Q: What is the target?

A: It is cytidylate kinase from Bacillota, an enzyme that phosphorylates CMP, though this sequence may be just one domain of it.

Q: The target sequence is: MEKYVITISRQFASLGRSIAQKMSENLEIEFYDRDIVEQTAKRMKQPISIISKEEENLHSKFFRRKYPLGMGAENMQEEIFNVQTNIIRDFANKESCIIVGRCGNSILKGNARVLNIFVYAPYEARLKNCTEVLKMDPKVAKKMIKEVDKARENYRIRFSKDVENDFDGYDIMIDSSRFGVEKTAEILCDIVKSNFL

The starting binder, a nanobody, is: QVQLQESGGGLVQAGGSLRLSCAASGSDFNMQFITWYRQAPGKQREWVATMITSRLIIYASSVEGRFTLSRDNAKNTVYLQMNSLKPEDTAVYYCNLNFEDVDYWGQGTQVTVSS

Backbone model:
């Protein structure tokens, strides 16, 4: 069977990673995230500490980012992006998979066997997810929604220069709050099956 | 509130083995993105191993070949099997779960390796 790839970008607290996990289970394909760079860099004999220095972006619990080492630098962030690009292309050539984040939609642009998905939810639904699903304090949740979304947008702008607006580069944009995690995953899996299988 | 609980630490002689456990309480979070860190007194917290999937597990070079990360899906528990322990492995070991980009931490479990 020919391979296919699903890329999933998301707003913080839209539960896009949970949707990706359910899709991975339903389609019986591997699910990869931002840690792909660390694993492959280790196997390629790159120091893990160099990659970890780019993890100054805020996405850790309650204002703490806990990665093994480092402070991010602009040149180091570009080096990590290039390594991730090669890893993503290598995985996409070997097997059907789901890739979450890391500009996967831009890296694989123009490939007919790639489906690029953006998962979002209204602010109030994301705040509810933070408190009810992620068990966060409401004040922390409000701050983290804004800071993480900004950090992800800054990363996208820096490494996805060919995209002119928020809608370019996605085949599907879906509001996860409309259906919930499981139903959203089922709907997306049905689209995948219809389009590729 | 979600809390991770580490267990299985203790005192062991060099060359011995221990198995650490990490489990979530207060929710049924998927324990897929589990990372172990360790911190010796007076030192910075050090990365040990990360479980991405059952197929994608990465280790720090200082523990590769000696430590094994695994998951029991029925118990939703992650294990760190530590073999051929050395005195330099002495530290408090912490598990970290990244769920929907939020980090959750355990309280830590002490591992002491005597010569």
């Amino acid at each position: 069977m020919e391979k296919y790839v699903i890329t999933i970008s998301r707003q913080f607290a839209s539960l896009g990673r949970s949707i990706a996990q359910k899709m991975s289970e339903n389609l019986e394909i591997e699910f990869y995230d931002r840690d792909i760079v660390e694993q492959t860099a280790k196997r390629m004999k790159q120091p893990i500490s160099i990659i970890s220095k780019e993890e100054e972006n805020l996405h850790s619990k309650f204002f703490r980012r806990k990665y093994p080492l480092g402070m991010g630098a602009e040149n180091m962030q570009e080096e990590i992006f290039n390594v991730q690009t090669n890893i993503i292309r290598d995985f996409a050539n070997k097997e059907s998979c789901i890739i979450v984040g890391r500009c996967g939609n831009s890296i694989l642009k123009g490939n007919a066997r790639v489906l690029n998905i953006f998962v979002y939810a209204p602010y109030e639904a994301r705040l509810k997810n933070c408190t009810e699903v992620l068990k966060m304090d409401p004040k922390v949740a409000k701050k983290m929604i804004k800071e993480v979304d900004k950090a992800r947008e800054n990363y996208r702008i820096r490494f996805s220069k060919d995209v002119e607006n928020d809608f370019d580069g996605y085949d599907i944009m879906i509001d996860s709050s409309r259906f919930g995690v499981e139903k959203t995953a089922e709907i997306l899996c049905d689209i995948v099956k219809s389009n590729f299988l | 509130q979600v809390q991770l609980q580490e267990s299985g630490g203790g005192l062991v002689q060099a060359g011995g083995s221990l198995r650490l456990s990490c489990a979530a309480s207060g929710s049924d979070f998927n324990m897929q993105f589990i990372t172990w860190y360790r911190q010796a007194p007076g030192k910075q917290r050090e990365w040990v191993a990360t479980m991405i999937t059952s197929r994608l597990i990465i280790y720090a070079s200082s523990v590769e070949g000696r430590f094994t990360l695994s998951r029991d899906n029925a118990k939703n528990t992650v294990y760190l099997q530590m073999n051929s322990l050395k005195p330099e492995d002495t530290a408090v070991y912490y598990c970290n779960l990244n769920f929907e980009d939020v980090d959750y931490w355990g309280q830590g479990t002490q591992v002491t390796v005597s010569s």

Where does it sit?

A: Numbering sequentially along each chain, its CDR3 loop faces a basic patch around the target's Arg10, Arg17 and Arg152, while CDR1 and CDR2 lie near the target's Glu30 to Asp33. All structures and binding outcomes here are predictions from modeled complexes, not measurements.

Q: What does Glu100→Gly do, in CDR3?

A: Glu100 rests against the target's Leu15, Arg17 and Leu134, and hydrogen-bonds to Ser18 and the backbone of Arg17 and Ser18. The mutant ranks far lower, with no reliable placement. Backbone NH groups at the start of a helix suit a carboxylate, so glycine probably removes an anchor.

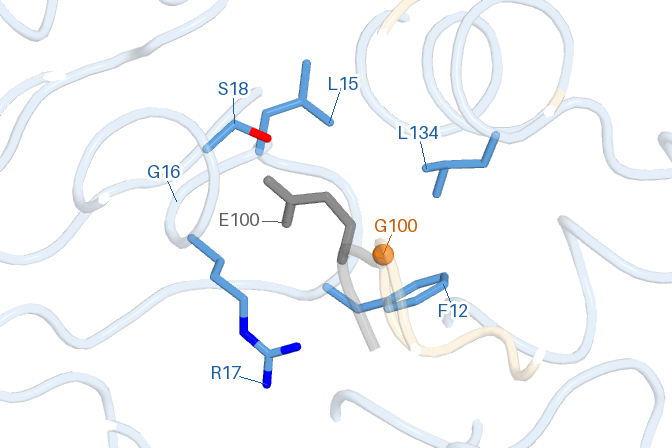
Glu100→Gly, laid onto the earlier pose, is shown by the target's Arg17 and Ser18, with the old side chain gray, the new residue orange and target residues blue. Throughout, dashed lines are the polar contacts of just the one model drawn; the text follows the consensus of the predictions, so the two can differ.

Q: And Ile58→Thr, in CDR2?

A: Ile58 only grazes the target's Gln39. The calculation strongly disfavors the change. Threonine grazes the same residue, but the binder moves and its Arg55 loses a salt bridge to the target's Glu95. The local contacts don't explain so large an effect.

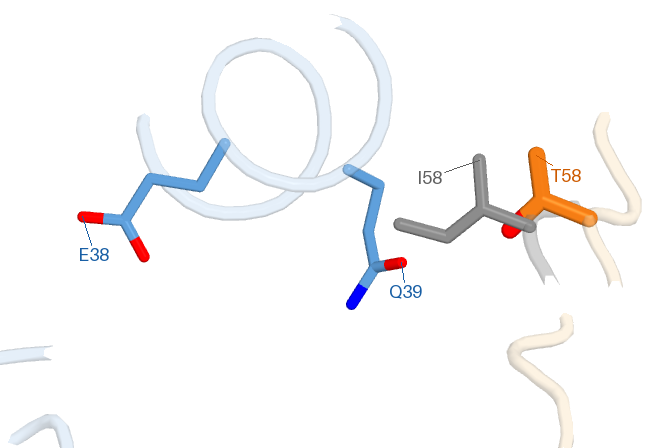
Ile58→Thr is shown with the target's Glu38 and Gln39.

Q: What about Ser54→Arg, also in CDR2?

A: Ser54 has no lasting contact with the target. This mutant comes out ahead in the prediction and becomes the running best. As the binder resettles, Arg54 forms a salt bridge with the target's Glu30 and hydrogen-bonds to Ser24 and the Ile29 backbone. The long, positive side chain likely reaches partners that serine cannot.

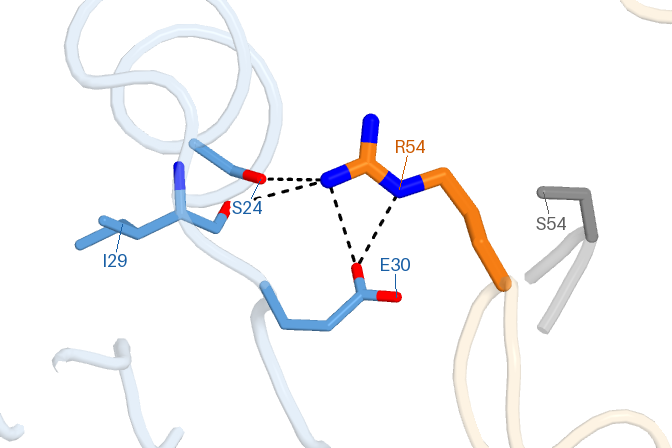
Ser54→Arg is shown with the target's Ser24, Ile29 and Glu30.

Q: How does Gln32→Ser fare, in CDR1?

A: In the running best, Gln32 hydrogen-bonds to the target's Arg17 and Ser18. Serine ranks much worse. It merely brushes the target's Gln21, and the binder shifts. It is probably too short to supply those bonds.

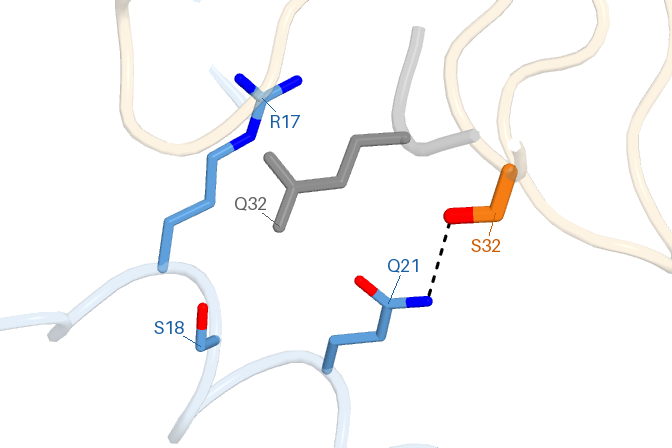
Gln32→Ser is shown with the target's Arg17, Ser18 and Gln21.

Q: What happens with Asn30→Asp + Thr53→Arg + Asp101→Thr, one in each CDR?

A: Asn30 touches the target's Gln21 and Thr53 its Tyr32, while Asp101 lies against Phe12 and forms salt bridges with Arg10 and Arg17. The combination falls far behind in the prediction. The binder docks differently, leaving Asp30 and Thr101 without stable partners. Arg53 pairs with the target's Glu30 but also nears its like-charged Arg17. Removing the acid from the basic patch is a plausible cause, though no mutation is isolated.

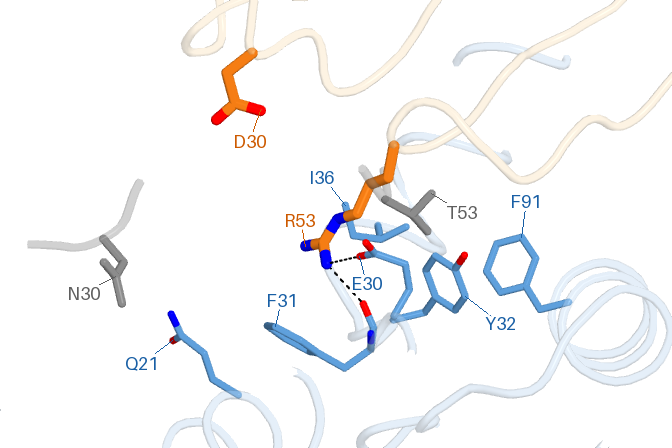
Thr53→Arg and Asn30→Asp are shown with the target's Gln21, Glu30 and Tyr32.

Q: And Ile52→Leu + Thr53→Ser + Leu56→Tyr, all in CDR2?

A: Ile52 contacts the target's Tyr32 and Val37, Thr53 its Tyr32, and Leu56 its Ile50, Ser52 and Phe91. This set ranks higher and is carried forward with Arg54. In an adjusted pose, Leu52 meets the target's Ile36, Val37 and Thr40, Ser53 stays by Tyr32, and Tyr56 lies against Tyr32 and Phe91. A better fit to this hydrophobic, partly aromatic surface may be the reason, but the credit belongs to the set.

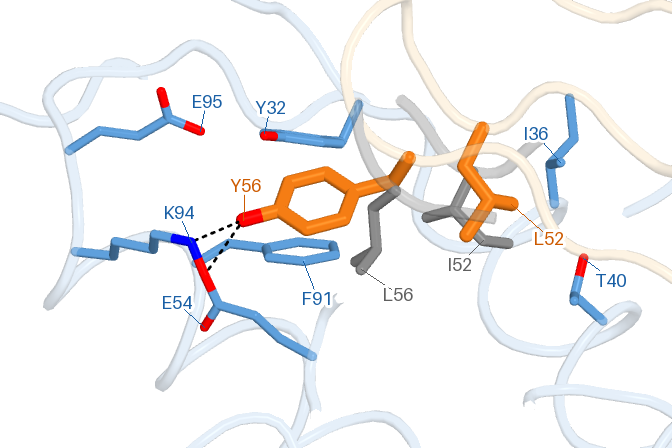
Leu56→Tyr and Ile52→Leu are shown with the target's Tyr32, Ile36, Thr40 and Phe91.

Q: What does Phe99→His do, in CDR3?

A: Phe99 leans on the target's Leu134. The mutant ranks about level, so the running best stands. Histidine makes only glancing contact with the target's Arg17, Ser18 and Leu134, which suggests that the phenyl ring contributes little.

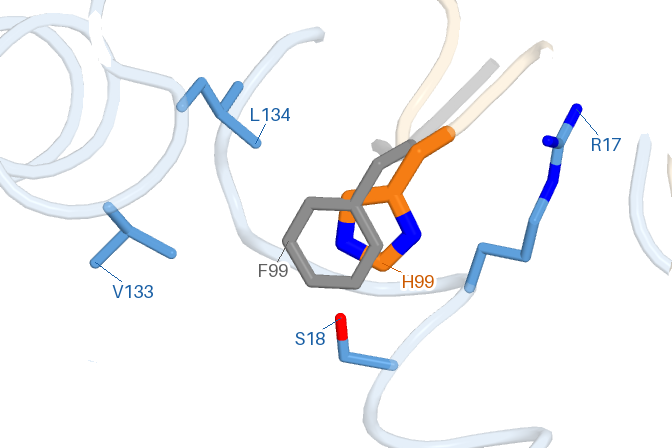
Phe99→His is shown with the target's Arg17, Ser18 and Leu134.

Q: How about Phe99→Thr + Glu100→Met + Asp101→Glu?

A: Phe99 touches the target's Leu134, Glu100 holds the Arg17 and Ser18 backbone, and Asp101 pairs with Arg10, Arg17 and Arg152. The result is heavily disfavored by the calculation. The binder sits in another orientation, with Thr99 skimming the target's Arg17, Met100 over by Asp35, Ile36 and Gln39, and Glu101 against Leu134. The polar network is gone. Losing Glu100 could suffice, as the glycine mutant suggests, so Glu101 cannot be judged separately.

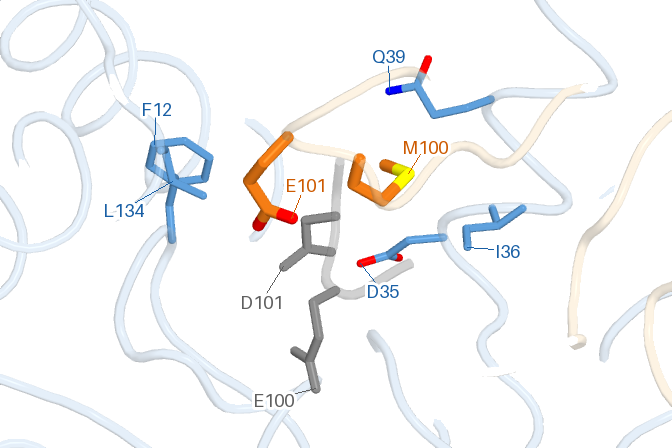
Glu100→Met and Asp101→Glu are shown with the target's Phe12, Ile36, Gln39 and Leu134, the old binder laid onto the new pose.

Q: What of Leu52→Tyr + Arg55→His in CDR2, together with Asn98→Gly in CDR3?

A: Leu52 sits on the target's Ile36, Val37 and Thr40, Arg55 touches Glu30 and pairs with Glu95, and Asn98 hydrogen-bonds to Arg17. The variant ranks far worse. With the binder displaced, Tyr52 keeps only Ile36, His55 scarcely reaches Glu30, and Gly98 has no steady partner. The lost packing, salt bridge or hydrogen bonding could each be responsible.

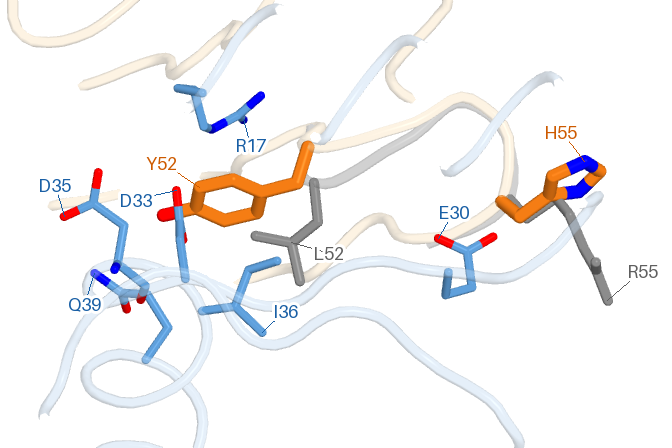
Leu52→Tyr and Arg55→His are shown with the target's Glu30 and Ile36, the old binder laid onto the new pose.

Q: And Phe29→Ile in CDR1 + Thr50→Trp in CDR2?

A: Phe29 lightly touches the target's Val133 and Leu134, and Thr50 hydrogen-bonds to its Arg43. The pair comes out well behind in the prediction. Ile29 makes no lasting contact, Trp50 lies against the target's Asp35 and Gln39, and the binder's Asn30 and Gln32 lose hydrogen bonds. The bulky ring may push the binder aside, though Ile29 could also matter.

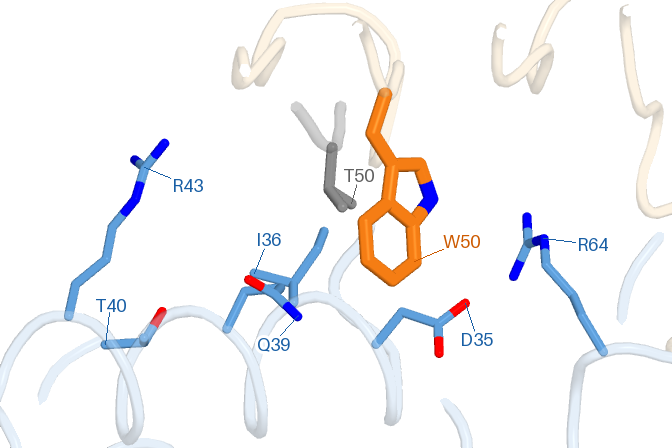
Thr50→Trp is shown with the target's Asp35, Gln39 and Arg43.

Q: What does Glu100→Asp do?

A: Glu100 still bonds to the target's Ser18 and the Arg17 and Ser18 backbone, beside Leu15 and Leu134. Aspartate ranks lower, though less severely than glycine did. It keeps most of the hydrogen bonding but loses the Ser18 backbone and the packing against Arg17 and Leu134. With the charge unchanged, the shorter reach is the likely cost.

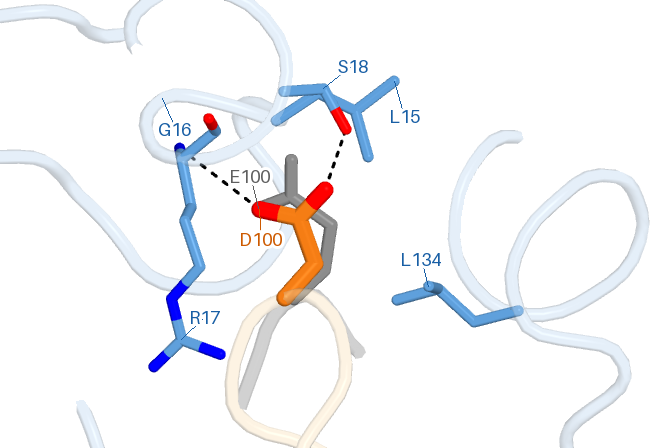
Glu100→Asp is shown with the target's Leu15, Arg17, Ser18 and Leu134.

Q: How does Asp28→Gly + Gln32→Leu + Tyr56→Leu fare?

A: Asp28, in CDR1, has no stable target contact. Gln32 now hydrogen-bonds to the backbone of the target's Phe31, and Tyr56 touches its Tyr32 and Phe91. The variant ranks much lower. Gly28 also lacks a partner, Leu32 touches Phe31 but cannot form that bond, and Leu56 keeps Phe91 without Tyr32. Both losses plausibly matter, but their shares are unknown.

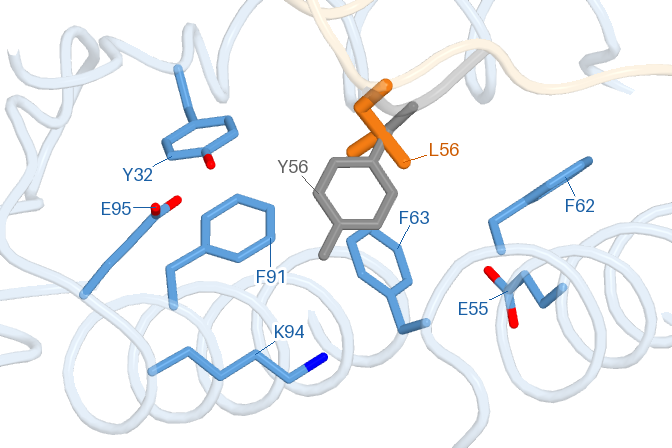
Tyr56→Leu is shown with the target's Tyr32 and Phe91.

Q: What about Thr35→Val in CDR1 + Leu52→Pro?

A: Thr35 just reaches the target's Arg43, and Leu52 covers its Ile36, Val37 and Thr40. The calculation disfavors this pair by a wide margin. The binder slides, with Val35 brushing the target's Gln39 and Pro52 retaining only Ile36. Proline offers less surface and may distort CDR2, although valine is not tested alone.

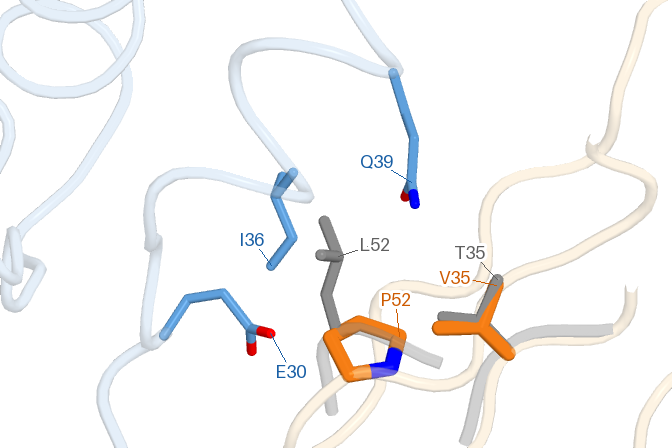
Leu52→Pro and Thr35→Val are shown with the target's Ile36 and Gln39, the old binder laid onto the new pose.

Q: And Ile57→Ala in CDR2 + Phe99→His?

A: Ile57 has no regular target contact, and Phe99 rests on the target's Leu134. This pair ranks better and becomes the running best. Ala57 makes a backbone-to-backbone hydrogen bond with the target's Ile51, the binder's Leu52 trades Ile36 for Phe91, and His99 again makes only light contact. Since His99 alone was neutral, the gain probably comes from Ala57, whose small side chain may let the backbones approach.

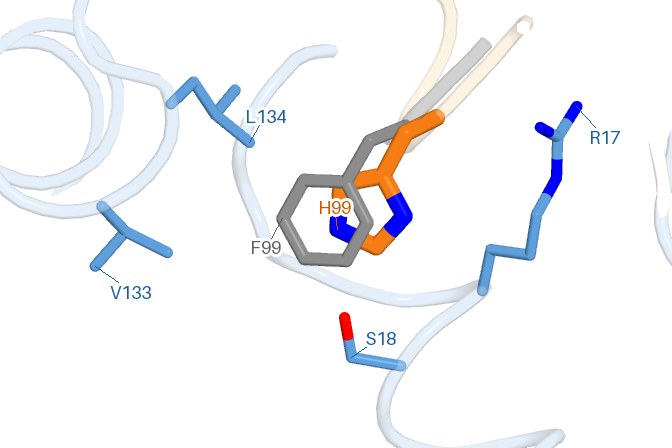
Phe99→His is shown with the target's Arg17, Ser18, Val133 and Leu134.

Q: What does Phe33→Tyr do, in CDR1?

A: Phe33 nestles among the target's Arg17, Phe31, Asp33 and Ile36. Tyrosine comes out far behind in the prediction. It keeps those neighbors and even adds a hydrogen bond to the Asp33 backbone, so the contacts don't explain the drop. Burying a hydroxyl here may cost more than the bond returns.

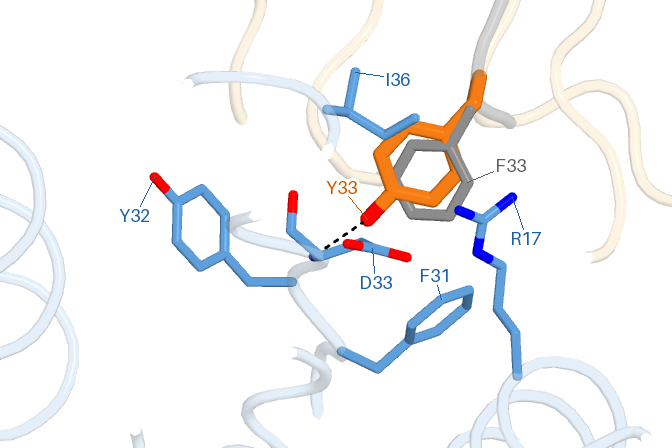
Phe33→Tyr is shown with the target's Arg17, Phe31, Asp33 and Ile36.

Q: Which design is best overall?

A: The one carrying Ile52→Leu + Thr53→Ser + Ser54→Arg + Leu56→Tyr + Ile57→Ala + Phe99→His ranks far higher than the start, with a confidently modeled interface. Its sequence is: QVQLQESGGGLVQAGGSLRLSCAASGSDFNMQFITWYRQAPGKQREWVATMLSRRYAIYASSVEGRFTLSRDNAKNTVYLQMNSLKPEDTAVYYCNLNHEDVDYWGQGTQVTVSS

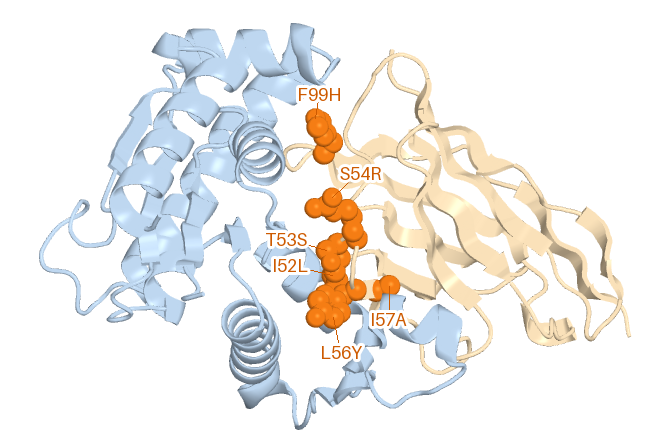
The final complex is shown with the target pale blue, the binder pale orange and side chains that differ from the start as orange spheres.

Q: What does this target want from a binder?

A: In CDR3, the predictions favor glutamate at 100, long enough to reach the target's Arg17 and Ser18 backbone. They also favor keeping Asp101 among the target's arginines and Asn98 by its Arg17, though these change only in combinations. Position 99 accepts phenylalanine or histidine. In CDR1, they favor Gln32 for its polar reach and an unsubstituted phenyl ring at 33.

In CDR2, they favor arginine at 54, facing the target's Glu30, and probably a small residue at 57, allowing backbone pairing with its Ile51. On evidence from combined mutations, they also favor Arg55 by the target's Glu95, and Leu52, Ser53 and Tyr56 around its Tyr32 and Phe91.

They disfavor shortening Glu100 or Gln32, threonine at 58 and tyrosine at 33, as well as the combinations that put tryptophan at 50, or tyrosine or proline at 52.